Substitutions in a minibinder against a thioredoxin-like protein

The target is a bacterial thioredoxin-like fold domain-containing protein.

Target sequence: MKIELYRTILCPRCLLVSRALQKIVAHSPHLELETIEVATNLMRTRKAGIKTVPTIKIGNDVLTGLILTPRMIHRFIEKHLQDNDSGPT

Starting binder sequence: PPPFLISILRNNIKQDKRFLRYLRRRRRRRRRRGGGDDEEDERMERIAERHIRIAERILAALLA

This is the structural model for those sequences.
């Protein structure tokens, strides 16, 4: 399952989210993390409808907020592990 | 100038400022309860302050 993190380098909240995602992916070989730097991927970010950072995207679903806790991130990922058959390629 | 980049940068500055206020309120609540300082929160405060300064300089340069 592919997890996308939209972030910028000038974002302390993004550092916390990235750390949490890296720990989760490190223990789950079926998960892949792609980090998208918004400043160098403006068109991709715009086409995805992303207006804030950090934003975590799995398929067509997104998770964003001022404070994204590890608990919120785990819940979001677990939700999609149950539904992982939608769009297998 | 790319308008979408300006929008993202402005929003990021606003959110970092909100985060800094949140951390400062949390630090005050902890101190009122007799708790000690939290090293990670203080580090995040310093990082947020630095990122806001840099981002505002970049925004000013892009708008000049």
């Amino acid at each position: 399952m592919k997890i996308e993190l939209y972030r910028t380098i000038l974002c302390p909240r993004c550092l916390l989210v990235s750390r949490a995602l890296q720990k989760i992916v490190a223990h789950s070989p079926h998960l892949e993390l792609e980090t998208i730097e918004v400043a160098t991927n403006l068109m991709r970010t715009r086409k995805a409808g992303i207006k804030t950072v950090p934003t975590i995207k799995i398929g067509n679903d997104v998770l964003t907020g001022l404070i994204l806790t590890p608990r919120m991130i785990h819940r979001f990922i677990e939700k999609h592990l149950q539904d992982n058959d939608s769009g297998p390629t | 100038p790319p308008p979408f980049l300006i929008s993202i940068l402005r929003n990021n500055i606003k959110q970092d400022k909100r985060f800094l206020r949140y951390l400062r309120r949390r630090r005050r609540r902890r101190r009122r309860r007799g708790g000690g300082d939290d090293e990670e929160d203080e580090r995040m405060e310093r990082i947020a302050e630095r990122h806001i300064r840099i981002a505002e300089r970049i925004l000013a340069a892009l708008l000049a």

All structures and binding outcomes here come from computation, and none has been measured.

1. Q: What does Q15K do in the binder's first helix? A: It is expected to hurt. Lysine keeps glutamine's contact with target Leu66 but also lies against target Arg13, and these like charges may repel. Among other shifts, binder His51 stops packing against target Cys11.

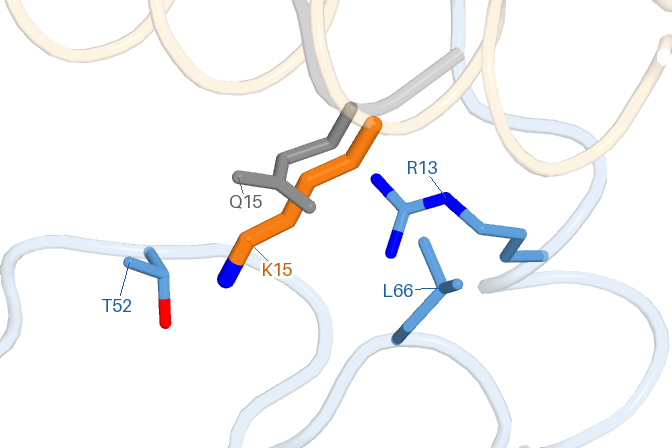
Q15K beside target Arg13, Thr52 and Leu66, with the old side chain gray, the new one orange and target residues blue. Here and below, any dashes link polar atoms that lie close in one sampled model; a bond that most other predictions lack is treated as absent in the text.

2. Q: How does D16Y, one position along, fare? A: It is predicted to destabilize the complex greatly. Aspartate rests against target Pro12 and forms a salt bridge with target Arg13. With tyrosine, no reliable binding arrangement emerges, perhaps because the ring is too bulky here.

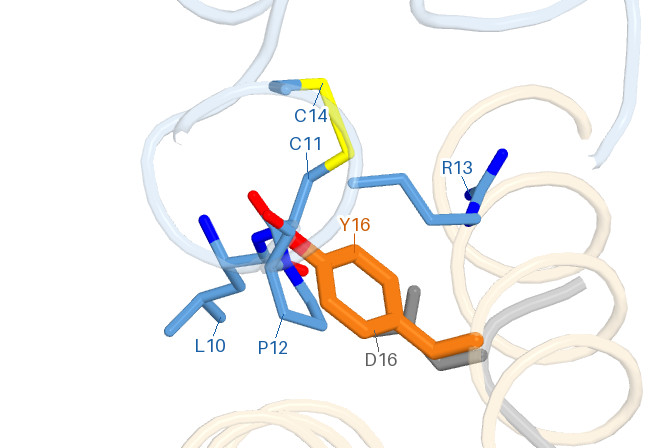
D16Y laid onto the parent's pose, with target Leu10, Cys11, Pro12, Arg13 and Cys14.

3. Q: What follows from A55V in the second helix? A: The substitution is computed to be unfavorable. Alanine only grazes target Leu10, and valine makes no lasting target contact. Despite new contacts elsewhere, binder Asn12 and His51 lose their hydrogen bonds to the backbone of target Leu10 and Cys11, respectively, suggesting that the larger side chain disturbs the fit.

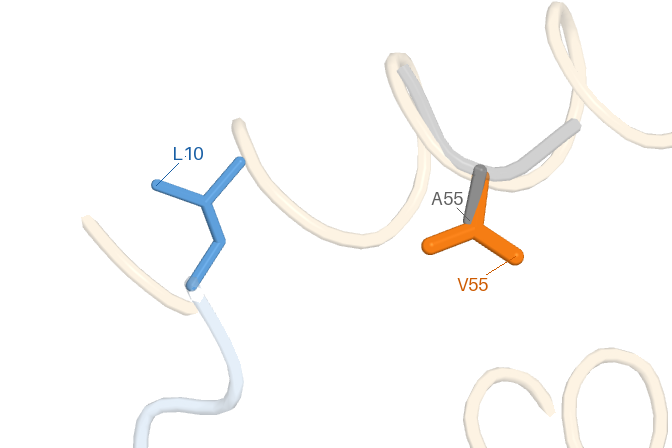
A55V with target Leu10.

4. Q: What about F4R, early in the first helix? A: This candidate is far less likely to bind, by the model. Phenylalanine packs against target Leu42, Thr45 and Arg46, whereas the arginine version has no dependable pose. The likely cause is trading a hydrophobic ring for a positive charge beside target Arg46.

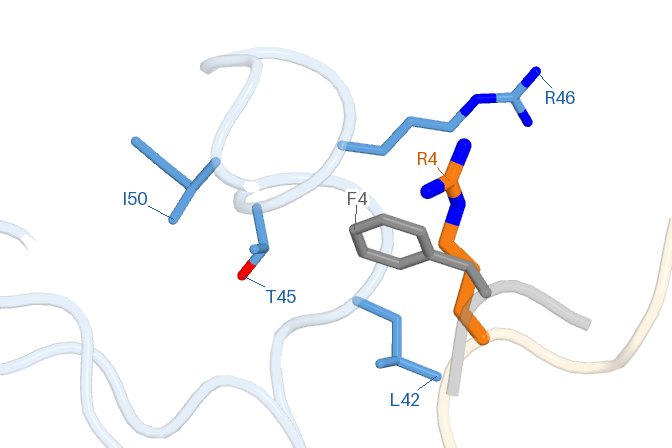
F4R with target Leu42, Thr45, Arg46 and Ile50.

5. Q: What is the effect of P2V in the binder's opening loop? A: It is predicted to be harmful. Proline just brushes target Leu42, and valine has no consistent target contact. Binder Asn11 even gains a hydrogen bond to the backbone of target Lys51, so the contacts do not explain the result.

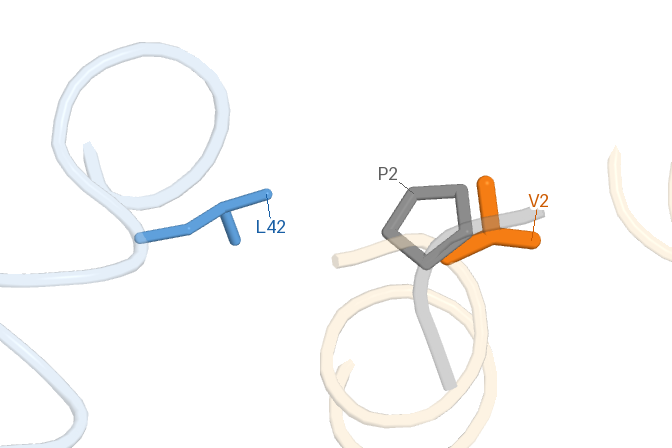
P2V with target Leu42.

6. Q: How does the second helix respond to M44V? A: The substitution is expected to hurt badly. Methionine reaches target Leu16, while the shorter valine does not. Binder Ile47 also loses target Leu15, and binder His51 loses target Cys11, so methionine's reach may help seat this whole stretch of helix.

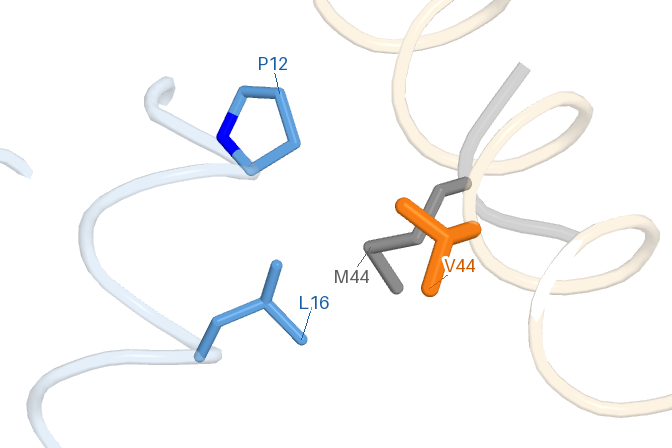
M44V with target Pro12 and Leu16.

7. Q: What happens with F19Y in the first helix? A: It is predicted to stabilize the complex, and this candidate becomes the parent sequence. Both rings pack against target Pro12, Arg13 and Ile67. Elsewhere, binder Asn11 gains a hydrogen bond to the backbone of target Lys51, and binder Asn12 gains one to target Thr8. Binder Gln15 leaves target Leu66, and binder Asp16 loses its salt bridge. The benefit may come from this resettling, since the added hydroxyl shows no hydrogen bond to the target.

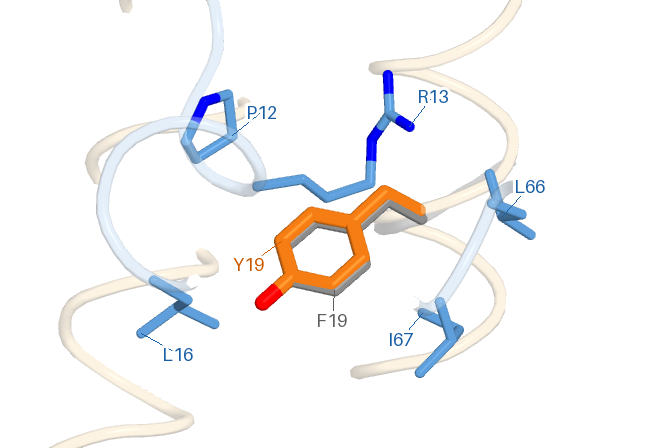
F19Y with target Pro12, Arg13, Leu16, Leu66 and Ile67.

8. Q: What does N11D do in the same helix? A: It is computed to be favorable and joins F19Y in the parent sequence. Asparagine hydrogen-bonds to target Thr52 and the backbone of target Lys51. Aspartate keeps only the Thr52 bond but also packs against that residue, and its negative charge may suit the nearby Lys51, although no salt bridge appears. Binder Asp16 no longer touches target Pro12.

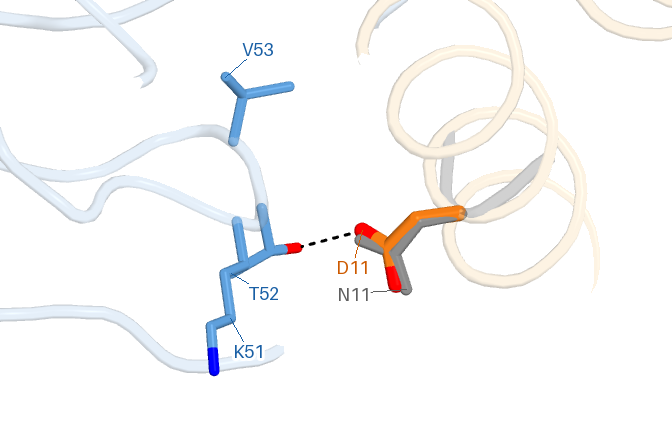
N11D with target Lys51, Thr52 and Val53.

9. Q: How does A55M fare in the second helix? A: The model makes it much less likely to bind. Methionine gives up alanine's faint touch on target Leu10. Binder Asp16 regains its contacts, but binder Asn12 and His51 lose the same hydrogen bonds to the target backbone as with valine. Both results suggest that this position needs to stay small.

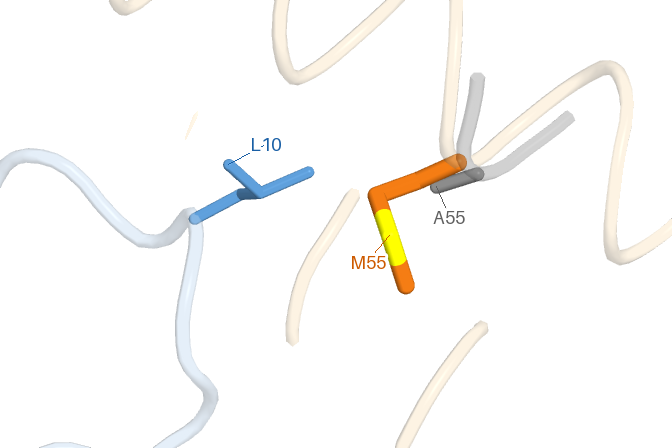
A55M with target Leu10.

10. Q: What comes of H51Y, one turn earlier? A: It is predicted to be harmless but no improvement, so histidine stays. Tyrosine covers the same target residues, Leu10, Cys11 and Pro12, without histidine's hydrogen bond to the Cys11 backbone. That bond therefore seems dispensable when a ring still fills the site.

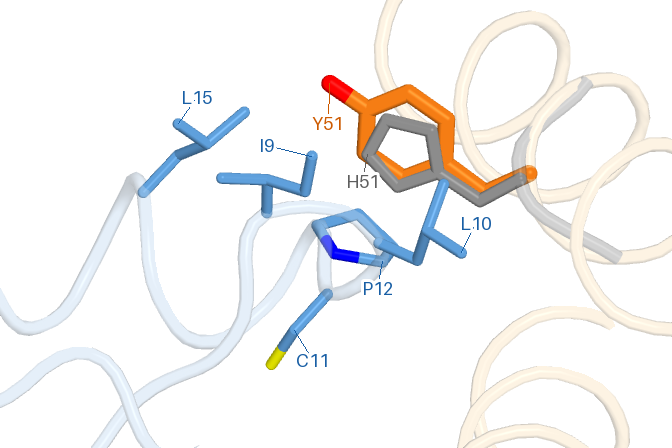
H51Y with target Ile9, Leu10, Cys11, Pro12 and Leu15.

11. Q: What does Y22W change in the first helix? A: It is expected neither to help nor to hurt, and is not kept. Both aromatic side chains lie against target Ile67, and the larger one finds no new partner.

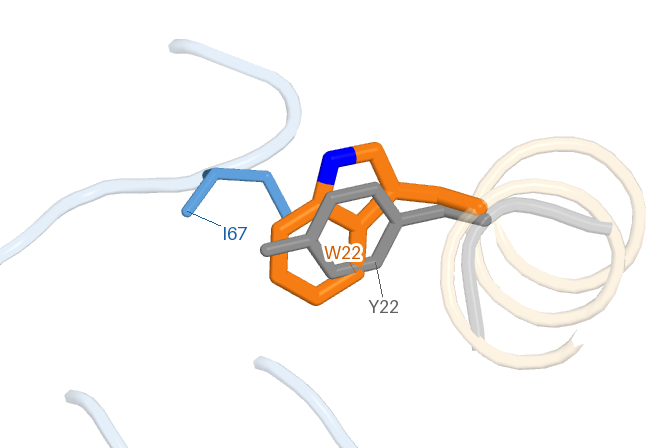
Y22W with target Ile67.

12. Q: What is the result of I8F in the first helix? A: It is computed to be strongly unfavorable. Phenylalanine keeps isoleucine's contacts with target Val38 and Lys51 and adds target Thr8 and Val53. However, binder Asp11 loses target Thr52, and binder Asn12 swaps its bond to target Thr8 for bonds to the backbone of target Lys51 and Val53. The ring probably crowds its polar neighbors out of position.

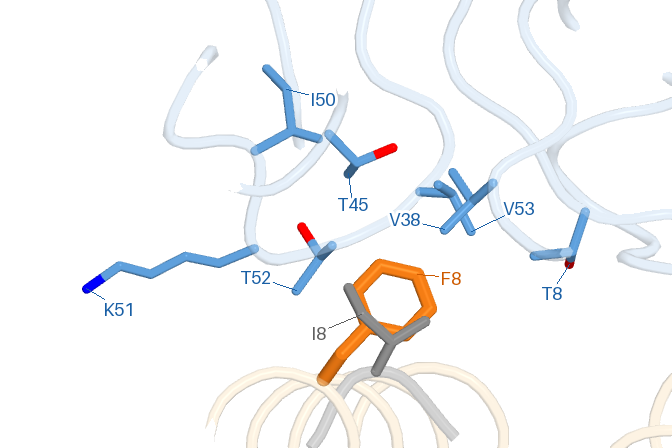
I8F with target Thr8, Val38, Thr45, Ile50, Lys51, Thr52 and Val53.

13. Q: What does the charge reversal E40R do in the second helix? A: The candidate is about as likely to bind as the parent sequence, by the model, and is set aside. Glutamate's salt bridge with target Arg19 disappears, and arginine merely skims target Leu16. The bridge apparently contributes little.

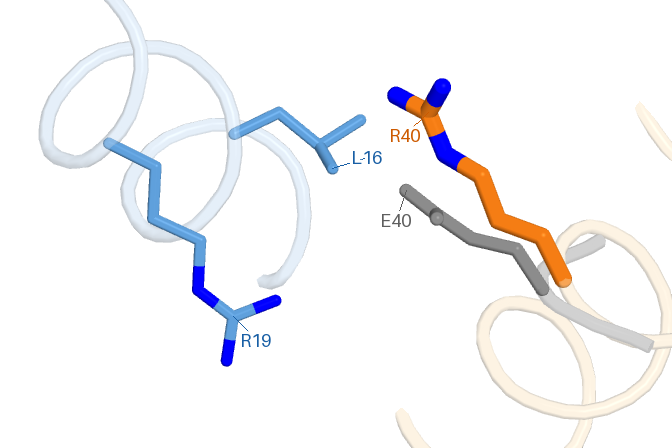
E40R with target Leu16 and Arg19.

14. Q: How does I8L compare in the first helix? A: It is predicted to be neutral, and isoleucine remains. Leucine makes the same contacts with target Val38 and Lys51, though binder Asn12 loses its bond to target Thr8. Set beside phenylalanine, this suggests that size matters more here than branching.

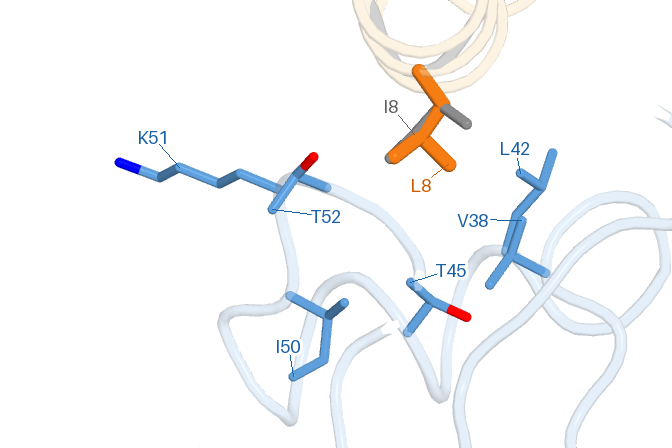
I8L with target Val38, Leu42, Thr45, Ile50, Lys51 and Thr52.

15. Q: What about R18Q in the first helix? A: This substitution is predicted to destabilize the complex. Both side chains pack against target Leu66, and binder Gln15 and Asp16 gain contacts with target Arg13. The contacts give no clear reason for the decline, though arginine's longer chain may cover the leucine better.

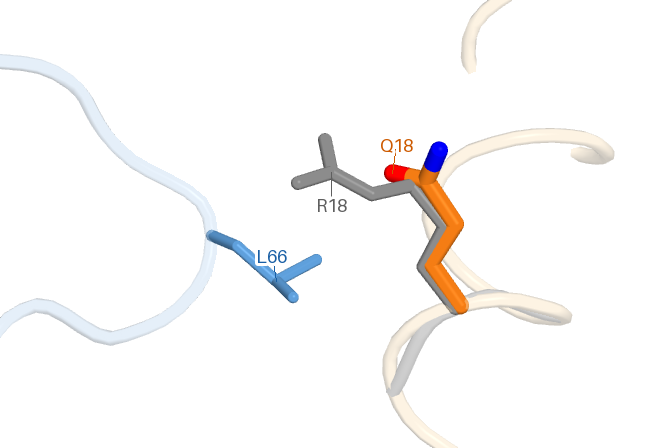
R18Q with target Leu66.

16. Q: What happens with E40I in the second helix? A: Its effect is computed to be negligible, and glutamate stays. Isoleucine loses the salt bridge with target Arg19 and makes no regular target contact. Like the arginine substitution, it points to a tolerant position.

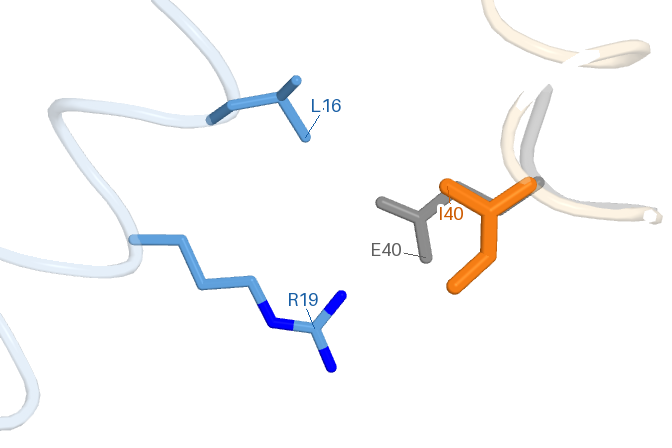
E40I with target Leu16 and Arg19.

17. Q: How does I58L fare, late in the second helix? A: It is expected to make little difference and is not adopted. Isoleucine scarcely reaches target Leu10, and leucine has no persistent target contact, so there is probably little to lose.

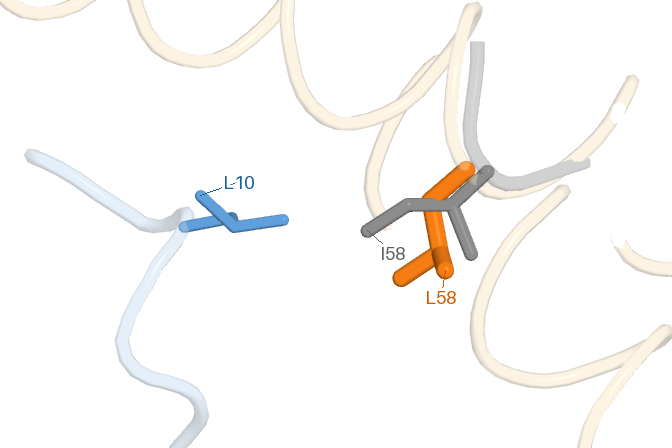
I58L with target Leu10.

18. Q: What does I54V do in that helix? A: It is predicted to be harmless, without any gain, so the parent sequence stands. Valine, though smaller than isoleucine, still packs against target Leu10, which appears to be enough.

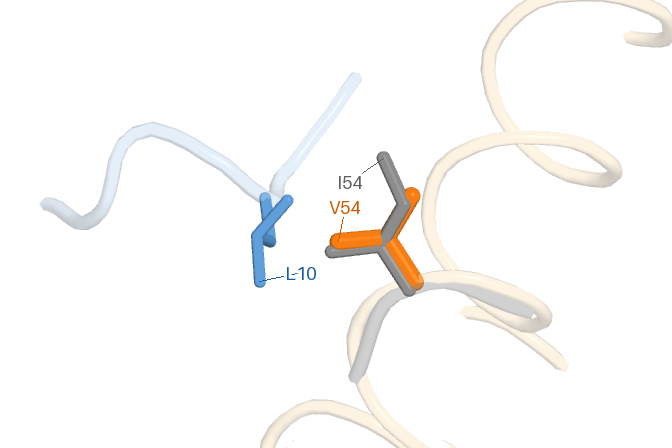
I54V with target Leu10.

19. Q: What does I54M do at the same position? A: By the model, binding is about as likely as before, and isoleucine is retained. Methionine also rests on target Leu10, suggesting that this contact accepts hydrophobic side chains of varied length and shape.

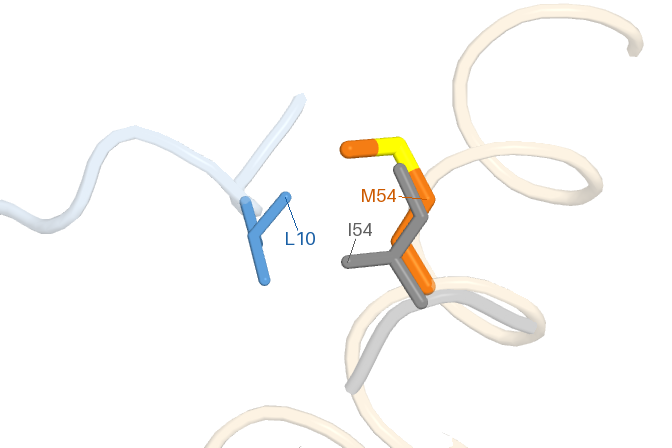
I54M with target Leu10.

The best design overall carries F19Y and N11D. It is far more likely to bind than the starting design, by the model, and its interface is predicted with confidence.

Final binder sequence: PPPFLISILRDNIKQDKRYLRYLRRRRRRRRRRGGGDDEEDERMERIAERHIRIAERILAALLA

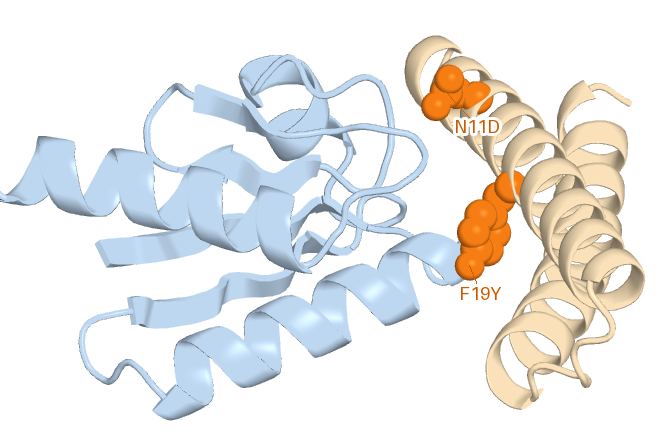
The whole final complex, with the target pale blue, the binder pale orange and the side chains that differ from the start as orange spheres.

The predictions favor a binder that covers the target's hydrophobic surface with side chains of the right size. In the first helix, that means a ring at binder Phe4 against target Leu42, Thr45 and Arg46, and isoleucine or leucine at binder position 8 against target Val38 and Lys51. Tyrosine is preferred to phenylalanine at binder position 19, over target Pro12, Arg13 and Ile67, and arginine to glutamine at position 18, on target Leu66. Polar contacts come from binder Asp11, with target Thr52, and binder Asn12, with target Thr8 and the Leu10 backbone.

In the second helix, the predictions favor the long binder Met44 on target Leu16, a histidine or tyrosine ring at binder position 51 over target Leu10 to Pro12, and a small residue at binder position 55. Binder positions 22, 40, 54 and 58 accept the alternatives tried.

The changes to avoid are added bulk at binder positions 8, 16 and 55, a short side chain at 44, positive charge at 4 or 15 near the target's arginines, and valine in place of binder Pro2. Extra contacts or salt bridges alone are no assurance of better predicted binding.